User: Here are the two sequences.

Target, a RelE/ParE family toxin from Nocardioidaceae: MSVDLTEAVDYYRSIDADLPMRFADSYAQAVQQVWAHPTAIAEYLPGWRRVLLRTFPYLLVYAVDDEQIHVVGLFHTRRNPEFIKQTVGSRGDR

Starting binder, an 84-residue minibinder: MKSEKREKLLRIVERLFEVFIRIAFKNIDERLYKAYRAVARLFVEIEKGDEEELEILKDELIELVDEFIDYDDEFKEIAEELKQ

Folding the sequences together gives this model.
Amino acid sequence: MSVDLTEAVDYYRSIDADLPMRFADSYAQAVQQVWAHPTAIAEYLPGWRRVLLRTFPYLLVYAVDDEQIHVVGLFHTRRNPEFIKQTVGSRGDR
Amino acid sequence: MKSEKREKLLRIVERLFEVFIRIAFKNIDERLYKAYRAVARLFVEIEKGDEEELEILKDELIELVDEFIDYDDEFKEIAEELKQ
Repeated sequence: MSVDLTEAVDYYRSIDADLPMRFADSYAQAVQQVWAHPTAIAEYLPGWRRVLLRTFPYLLVYAVDDEQIHVVGLFHTRRNPEFIKQTVGSRGDR
Repeated sequence: MKSEKREKLLRIVERLFEVFIRIAFKNIDERLYKAYRAVARLFVEIEKGDEEELEILKDELIELVDEFIDYDDEFKEIAEELKQ
């Protein structure tokens, strides 16, 4: 998770000094949406759900398991779907 | 730019993200959201900060963790690691 956040923050820092904090805020808001309504969004892949960040083209991927939330990744919306599926599957085998 | 101090603080931030999500699932509380957002903002600063800034940011993390010290034993463990 922190690797994905580092990559996004680094990218936006290269564009504008104000964007990293806006990205952090958008990330936290997406997490709040998830913990307020963990199962409101249908599964994207078997066992996995996703929510779009407000104002940034990133998807927060998570699972809900035994009344717990597991944030698995943060991916640009244009990222190859096969890459996302492989990465989520790799991180989620726990 | 990698340093041992930065890497330690970033690992602690990841633990904080995880513990806040675990606690928030049971408690929909505006203070927990504000804390999570503050941790996310601290992540941004830690990722780019110099050694002097990292010391200040460590102290800010300590203050944040101490505010929630009674919510979960993980906060006590994190506070001890930050003060080492």

Where do they meet?

Advisor: The binder's first two helices cover a mostly helical target surface. Tyr27, Val31, Trp35 and the strand residues Ile69 and Val71 form a hydrophobic patch there, with charged Asp10, Arg13 and Asp25 further along. All structures, and all gains or losses in binding, are computed rather than measured. Each round modifies the incumbent, the best design so far. Substituted residues are the binder's, and their contact partners are the target's.

User: What would you expect from Phe25 to Met, Glu30 to Leu and Glu47 to Arg? Phe25, in helix 1, touches Pro38, Glu67 and Ile69. In helix 2, Glu30 has no steady partner, while Glu47 forms a salt bridge with Arg13 near Asp10.

Advisor: Expect much weaker binding, with no reliable placement of the binder. Arg47 may repel the target's Arg13, but the three effects cannot be separated.

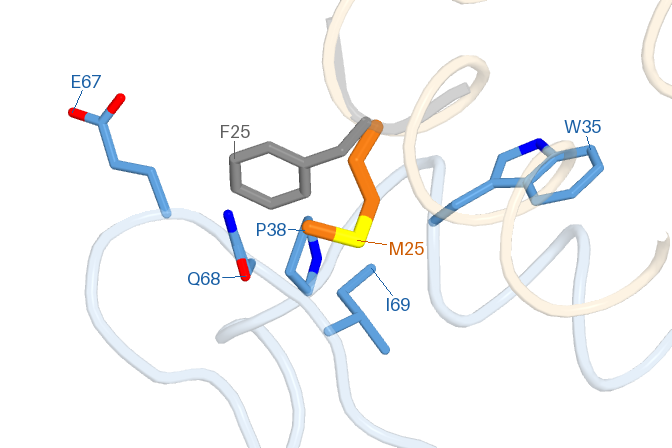
Phe25 to Met, overlaid on the earlier pose near target Pro38, Glu67 and Ile69, with the old side chain gray, the new orange and target residues blue. Only one of the repeated predictions is pictured each time, with dashes for its possible hydrogen bonds; the text counts only contacts that most of the models share.

User: Assess whether Ala24 to Met damages binding. This helix 1 alanine rests against Trp35.

Advisor: It does; predicted binding suffers badly, and no convincing complex emerges. There is probably too little room for a long side chain.

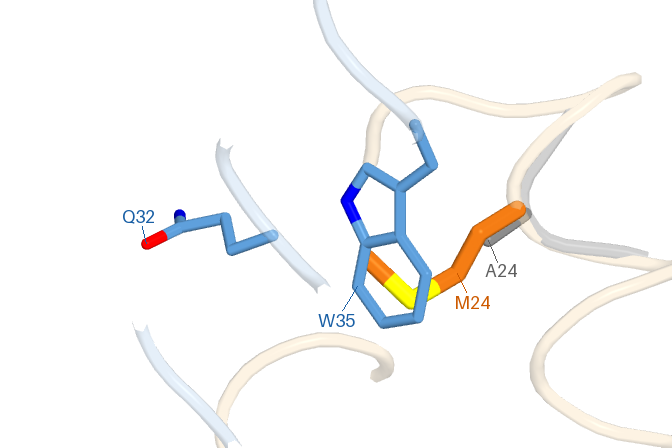
Ala24 to Met, overlaid on the earlier pose beside target Gln32 and Trp35.

User: Characterise the outcome of Glu14 to Asp, Tyr36 to Phe and Arg37 to Lys. Glu14, in helix 1, hydrogen-bonds to Ser2. In helix 2, Tyr36 hydrogen-bonds to Tyr27 and touches Ala28, Val31 and Trp35, while Arg37 pairs with Asp25.

Advisor: Improved predicted binding, so all three carry forward. Asp14 keeps the Ser2 bonds, Phe36 keeps the packing without the hydrogen bond, and Lys37 touches Asp25 without a salt bridge. Phenylalanine may suit the hydrophobic patch better, though no substitution can be credited alone.

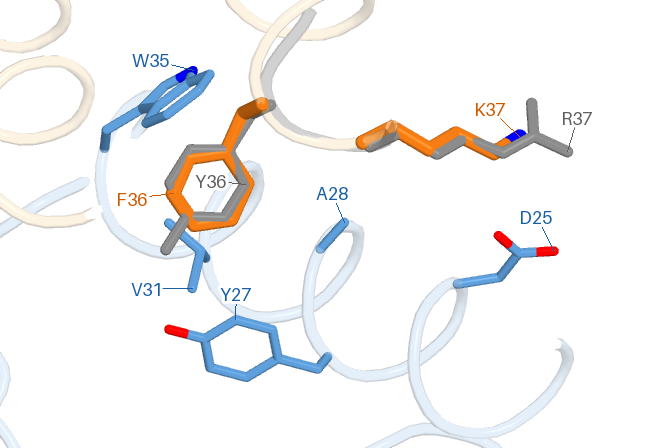
Tyr36 to Phe and Arg37 to Lys, with target Asp25, Tyr27, Val31 and Trp35.

User: What would you expect from Tyr33 to His? This helix 2 ring lies against Ala28, Gln29, Gln32 and Trp35.

Advisor: Weaker binding, likely. His33 keeps Trp35 and gains a backbone hydrogen bond with Gln32, but loses Ala28 and Gln29. The smaller ring seems to cover too little.

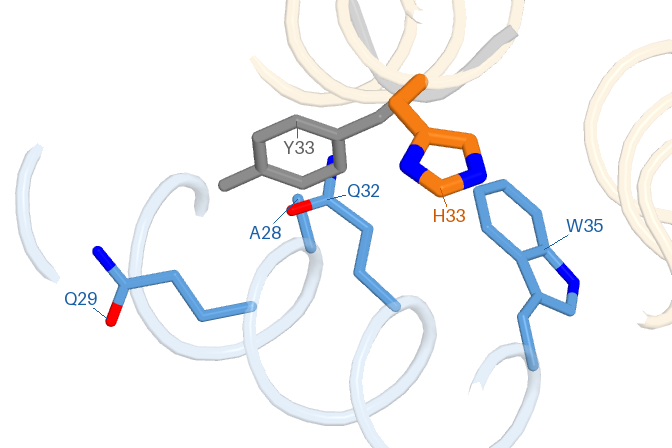
Tyr33 to His, with target Ala28, Gln29, Gln32 and Trp35.

User: Do Arg22 to Lys, Phe25 to Lys and Glu47 to Leu damage binding? Arg22, in helix 1, grazes Gln68. Phe25 covers Pro38, Glu67, Gln68 and Ile69, and Glu47 touches Thr6 besides pairing with Arg13.

Advisor: They do, severely, in the prediction. Lys22 still only grazes Gln68, Lys25 loses Pro38 and Ile69, and Leu47 reaches Val9 but gives up the salt bridge. Either loss could contribute.

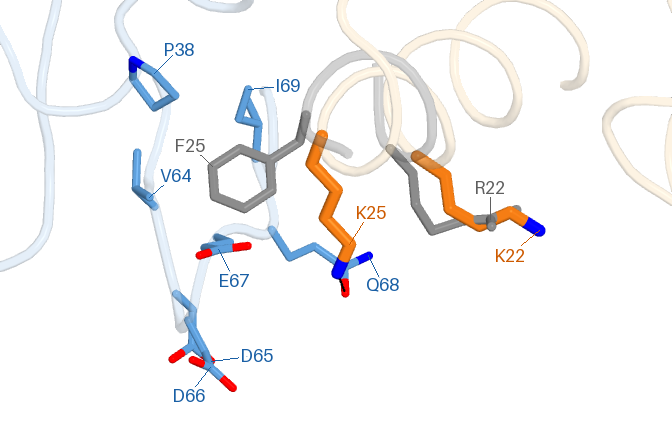
Phe25 to Lys and Arg22 to Lys, near target Pro38, Glu67, Gln68 and Ile69.

User: Characterise Glu47 to Phe alone, replacing the acid that pairs with Arg13.

Advisor: Greatly impaired predicted binding. The ring touches Thr6, Val9, Asp10 and Arg13, but that packing apparently cannot replace the charge pair.

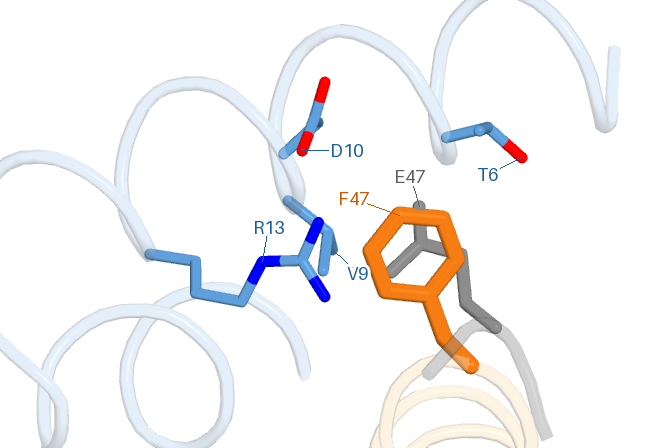
Glu47 to Phe, with target Thr6, Val9, Asp10 and Arg13.

User: What about Asp14 to Met, Phe36 to Leu and Lys37 to Tyr? Asp14 bonds to Ser2, Phe36 sits in the hydrophobic patch, and Lys37 touches Asp25 and Ala28.

Advisor: Expect far weaker binding, with no dependable pose. Losing hydrogen bonds, an aromatic ring and a positive charge together leaves the cause unclear.

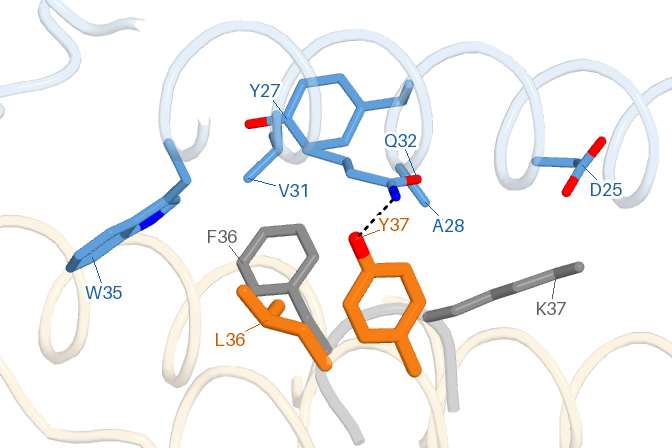
Phe36 to Leu and Lys37 to Tyr, with target Asp25, Tyr27, Val31 and Trp35.

User: Assess whether Lys26 to Trp damages binding. This helix 1 lysine has no lasting target contact.

Advisor: It does; modelled binding suffers. Trp26 reaches Glu67, but binder Asp14 loses a bond to Ser2 and binder Ile21 loses Trp35. The bulky ring may unsettle the helix's seating.

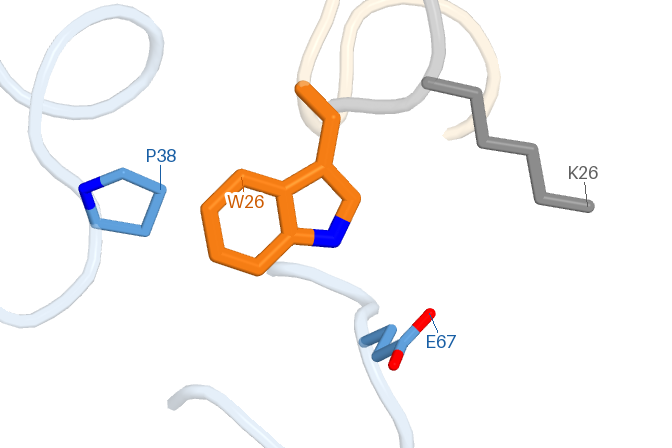
Lys26 to Trp, near target Pro38 and Glu67.

User: Characterise Phe17 to Trp, Ala24 to Arg and Tyr33 to Asn. Phe17, in helix 1, touches Leu5 and Tyr27; Ala24 meets Trp35, and Tyr33 spans Ala28 to Trp35.

Advisor: Heavily impaired predicted binding. Trp17 and Arg24 keep the same partners, but Asn33 has only a backbone hydrogen bond with Gln32, and binder Arg41 loses its salt bridge with Asp25. Crowding at position 24 and lost coverage at 33 would both fit earlier rounds.

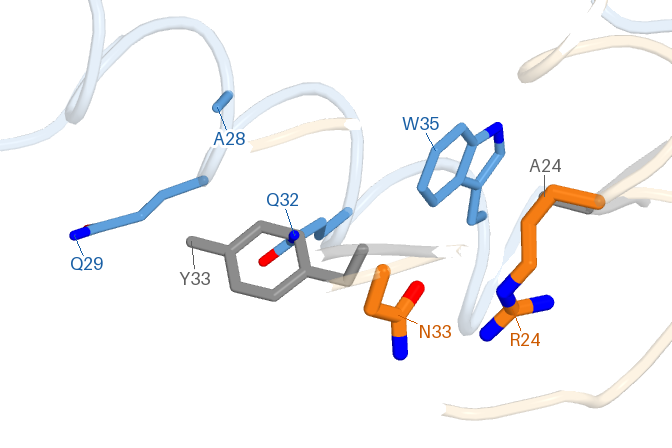
Tyr33 to Asn and Ala24 to Arg, with target Ala28, Gln29, Gln32 and Trp35.

User: What would you expect from Leu10 to Asn, Lys26 to Arg and Ala40 to Pro? The first two, in helix 1, lack steady partners. Ala40, in helix 2, touches the target's Ala24.

Advisor: Much weaker binding, probably, and the complex cannot be placed with confidence. Proline disrupts helical hydrogen bonding, making it a plausible but unproven cause.

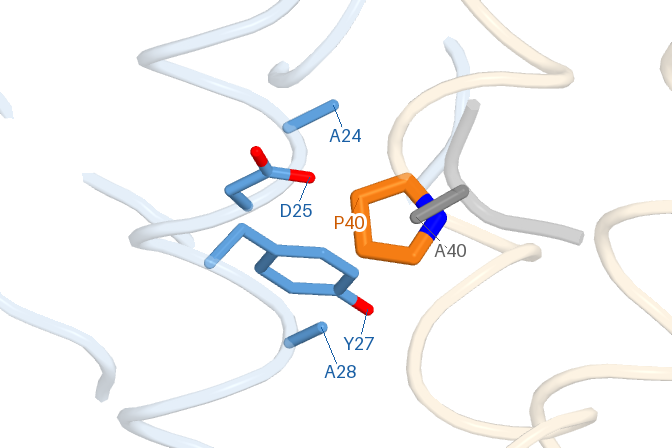
Ala40 to Pro, overlaid on the earlier pose near target Ala24, Tyr27 and Ala28.

User: Does Glu47 to Met damage binding? The glutamate lies by Thr6, Asp10 and Arg13.

Advisor: It does; predicted binding falls. Met47 touches Thr6 and Val9 and makes a backbone hydrogen bond with Arg13. A flexible chain may fit tolerably, but it supplies no salt bridge.

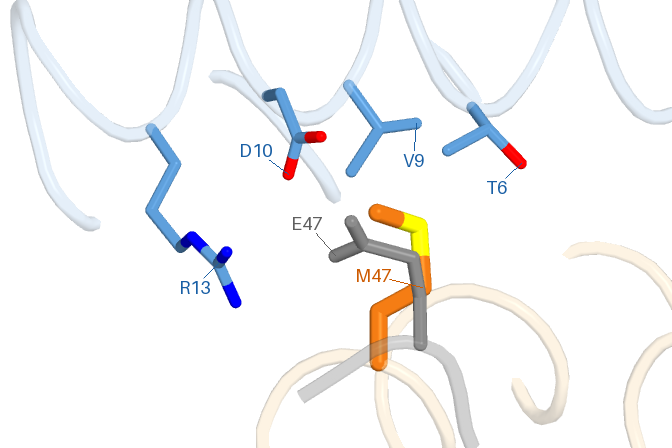
Glu47 to Met, with target Thr6, Val9, Asp10 and Arg13.

User: Characterise Ile21 to Asn. This helix 1 residue nestles against Val31, Trp35, Ile69 and Val71.

Advisor: Improved predicted binding, giving a new incumbent. Asn21 loses Val31, keeps Ile69 and Val71, and hydrogen-bonds to Trp35. Nearby, binder Phe20 gains Trp35 and binder Phe25 gains Val64. Tryptophan's ring NH can donate a hydrogen bond, which may explain why an amide suits this hydrophobic spot.

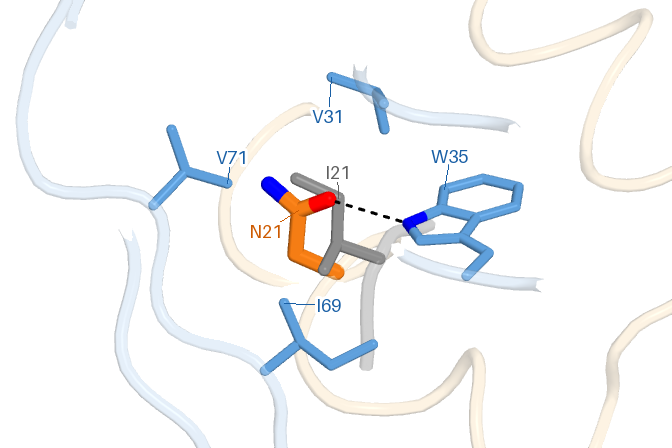
Ile21 to Asn, with target Val31, Trp35, Ile69 and Val71.

User: What would you expect from Leu32 to Phe, Val44 to Ala and Glu45 to Ile, all in helix 2? Leu32 touches Trp35. Val44 meets Pro20 and Met21 and has a backbone hydrogen bond with Arg13, while Glu45 brushes Met21.

Advisor: Expect far weaker binding and no trustworthy pose. Alanine may leave a gap or phenylalanine may crowd Trp35, but neither effect is isolated.

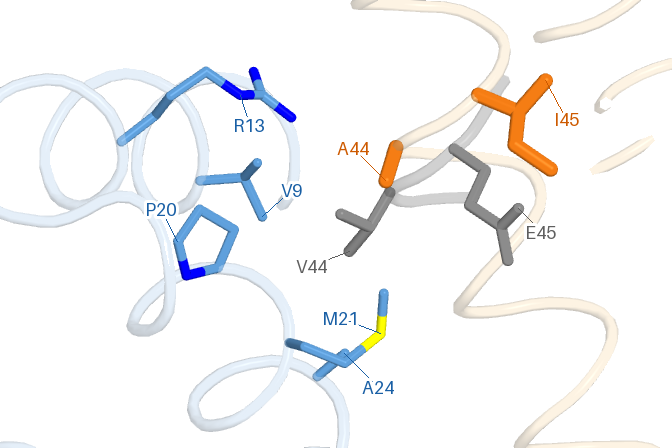
Val44 to Ala and Glu45 to Ile, overlaid on the earlier pose near target Arg13, Pro20 and Met21.

User: Assess whether Lys37 to Glu damages binding. The lysine now touches only Ala28.

Advisor: It does; predicted binding drops sharply, leaving the pose uncertain. An acid here is probably repelled by the target's nearby Asp25.

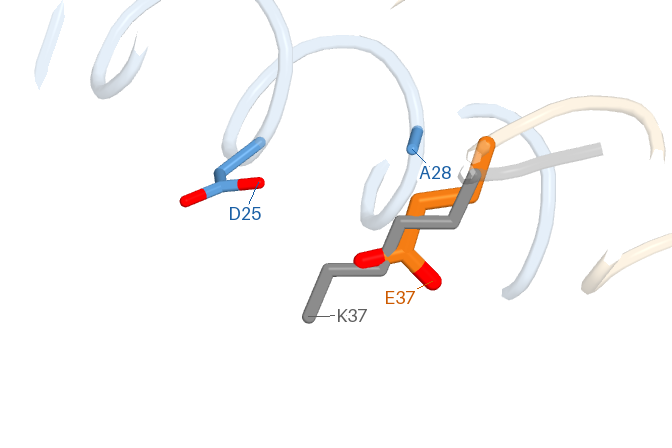
Lys37 to Glu, with target Asp25 and Ala28.

User: Characterise Glu47 to Asp, shortening the acid that touches Thr6 and pairs with Arg13.

Advisor: Severely impaired predicted binding. The salt bridge survives, but the binder shifts: its Asp14 leaves Ser2 for Thr6, and its Arg6 approaches the like-charged Arg13. Length evidently matters as well as charge.

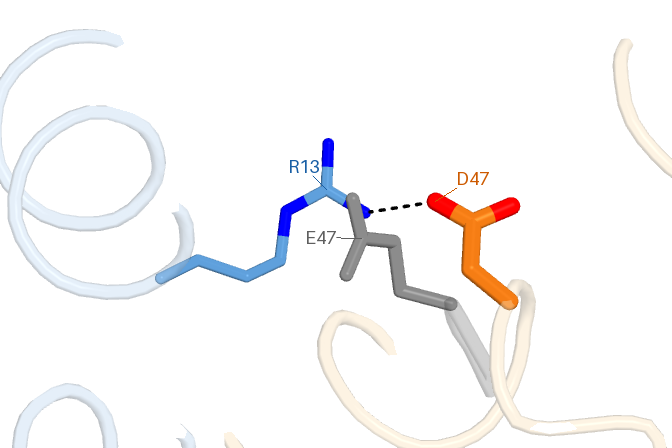
Glu47 to Asp beside target Arg13, with the old binder overlaid on the new pose.

User: What about Ala24 to Gly, Leu32 to Ile and Leu64 to Ala? The first two touch Trp35; Leu64, in helix 3, has no regular target contact.

Advisor: Expect much weaker binding. Ile32 keeps Trp35 and Ala64 stays off the interface, but Gly24 loses Trp35, and binder Asn21 loses its hydrogen bond to that ring. Glycine may loosen the helix, or Ala64 the binder's core.

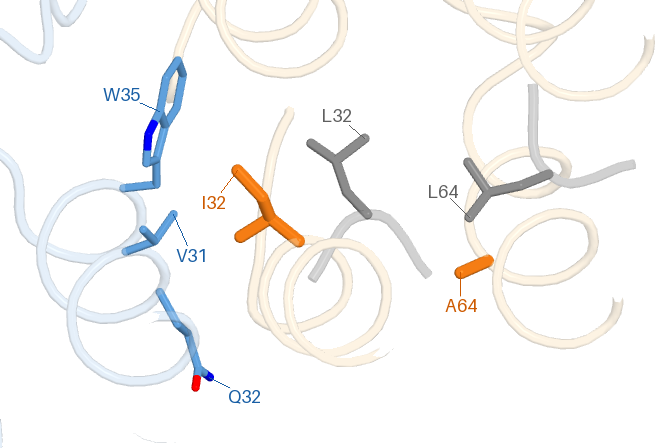
Leu32 to Ile and Leu64 to Ala, with target Val31, Gln32 and Trp35.

User: Does Leu32 to Gln damage binding? The leucine leans on Trp35.

Advisor: It doesn't; predicted binding is about stable, and the incumbent stays. Gln32 of the binder still touches Trp35, suggesting this position tolerates a polar side chain.

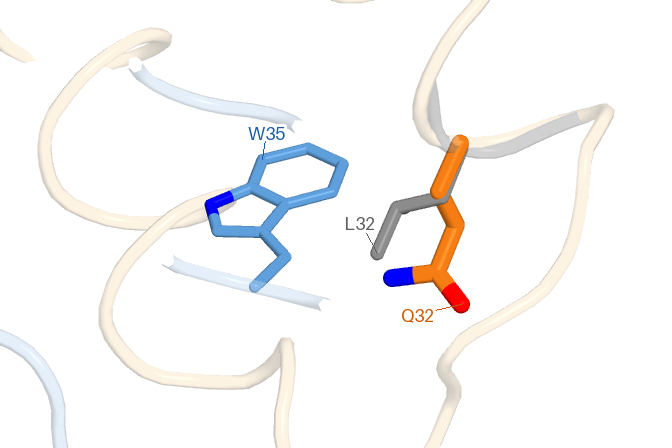
Leu32 to Gln, beside target Trp35.

User: Which design is best overall, and what does this target want?

Advisor: The best carries Glu14 to Asp, Ile21 to Asn, Tyr36 to Phe and Arg37 to Lys. Its modelled interface is confident, and its predicted binding is far better than the starting binder's.

Final binder: MKSEKREKLLRIVDRLFEVFNRIAFKNIDERLYKAFKAVARLFVEIEKGDEEELEILKDELIELVDEFIDYDDEFKEIAEELKQ

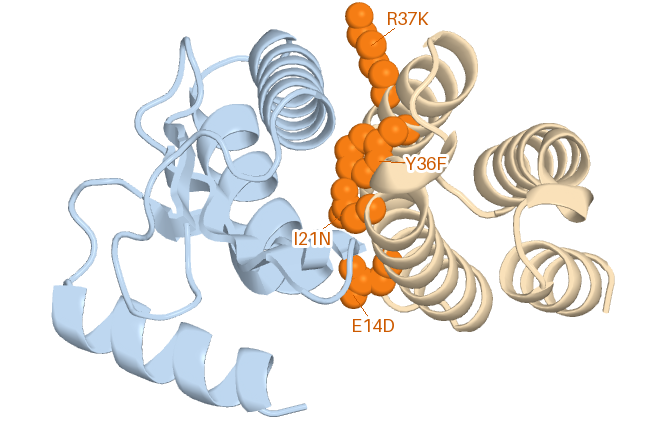
The final complex, with the target pale blue, the binder pale orange and side chains that differ from the start as orange spheres.

The predictions favor surrounding the target's Trp35 with a hydrogen-bonding Asn21, a small Ala24 and aromatic rings at binder positions 20, 33 and 36. Binder Phe17, Phe25 and Val44 extend the hydrophobic contact, though none is tested alone. At the polar sites, they favor Asp14 at target Ser2, basic residues at 37 and 41 near target Asp25, and a full-length Glu47 pairing with target Arg13.

They disfavor bulk at binder position 24, tryptophan at 26, a smaller side chain at 33, an acid at 37, and a hydrophobic or shortened replacement at 47.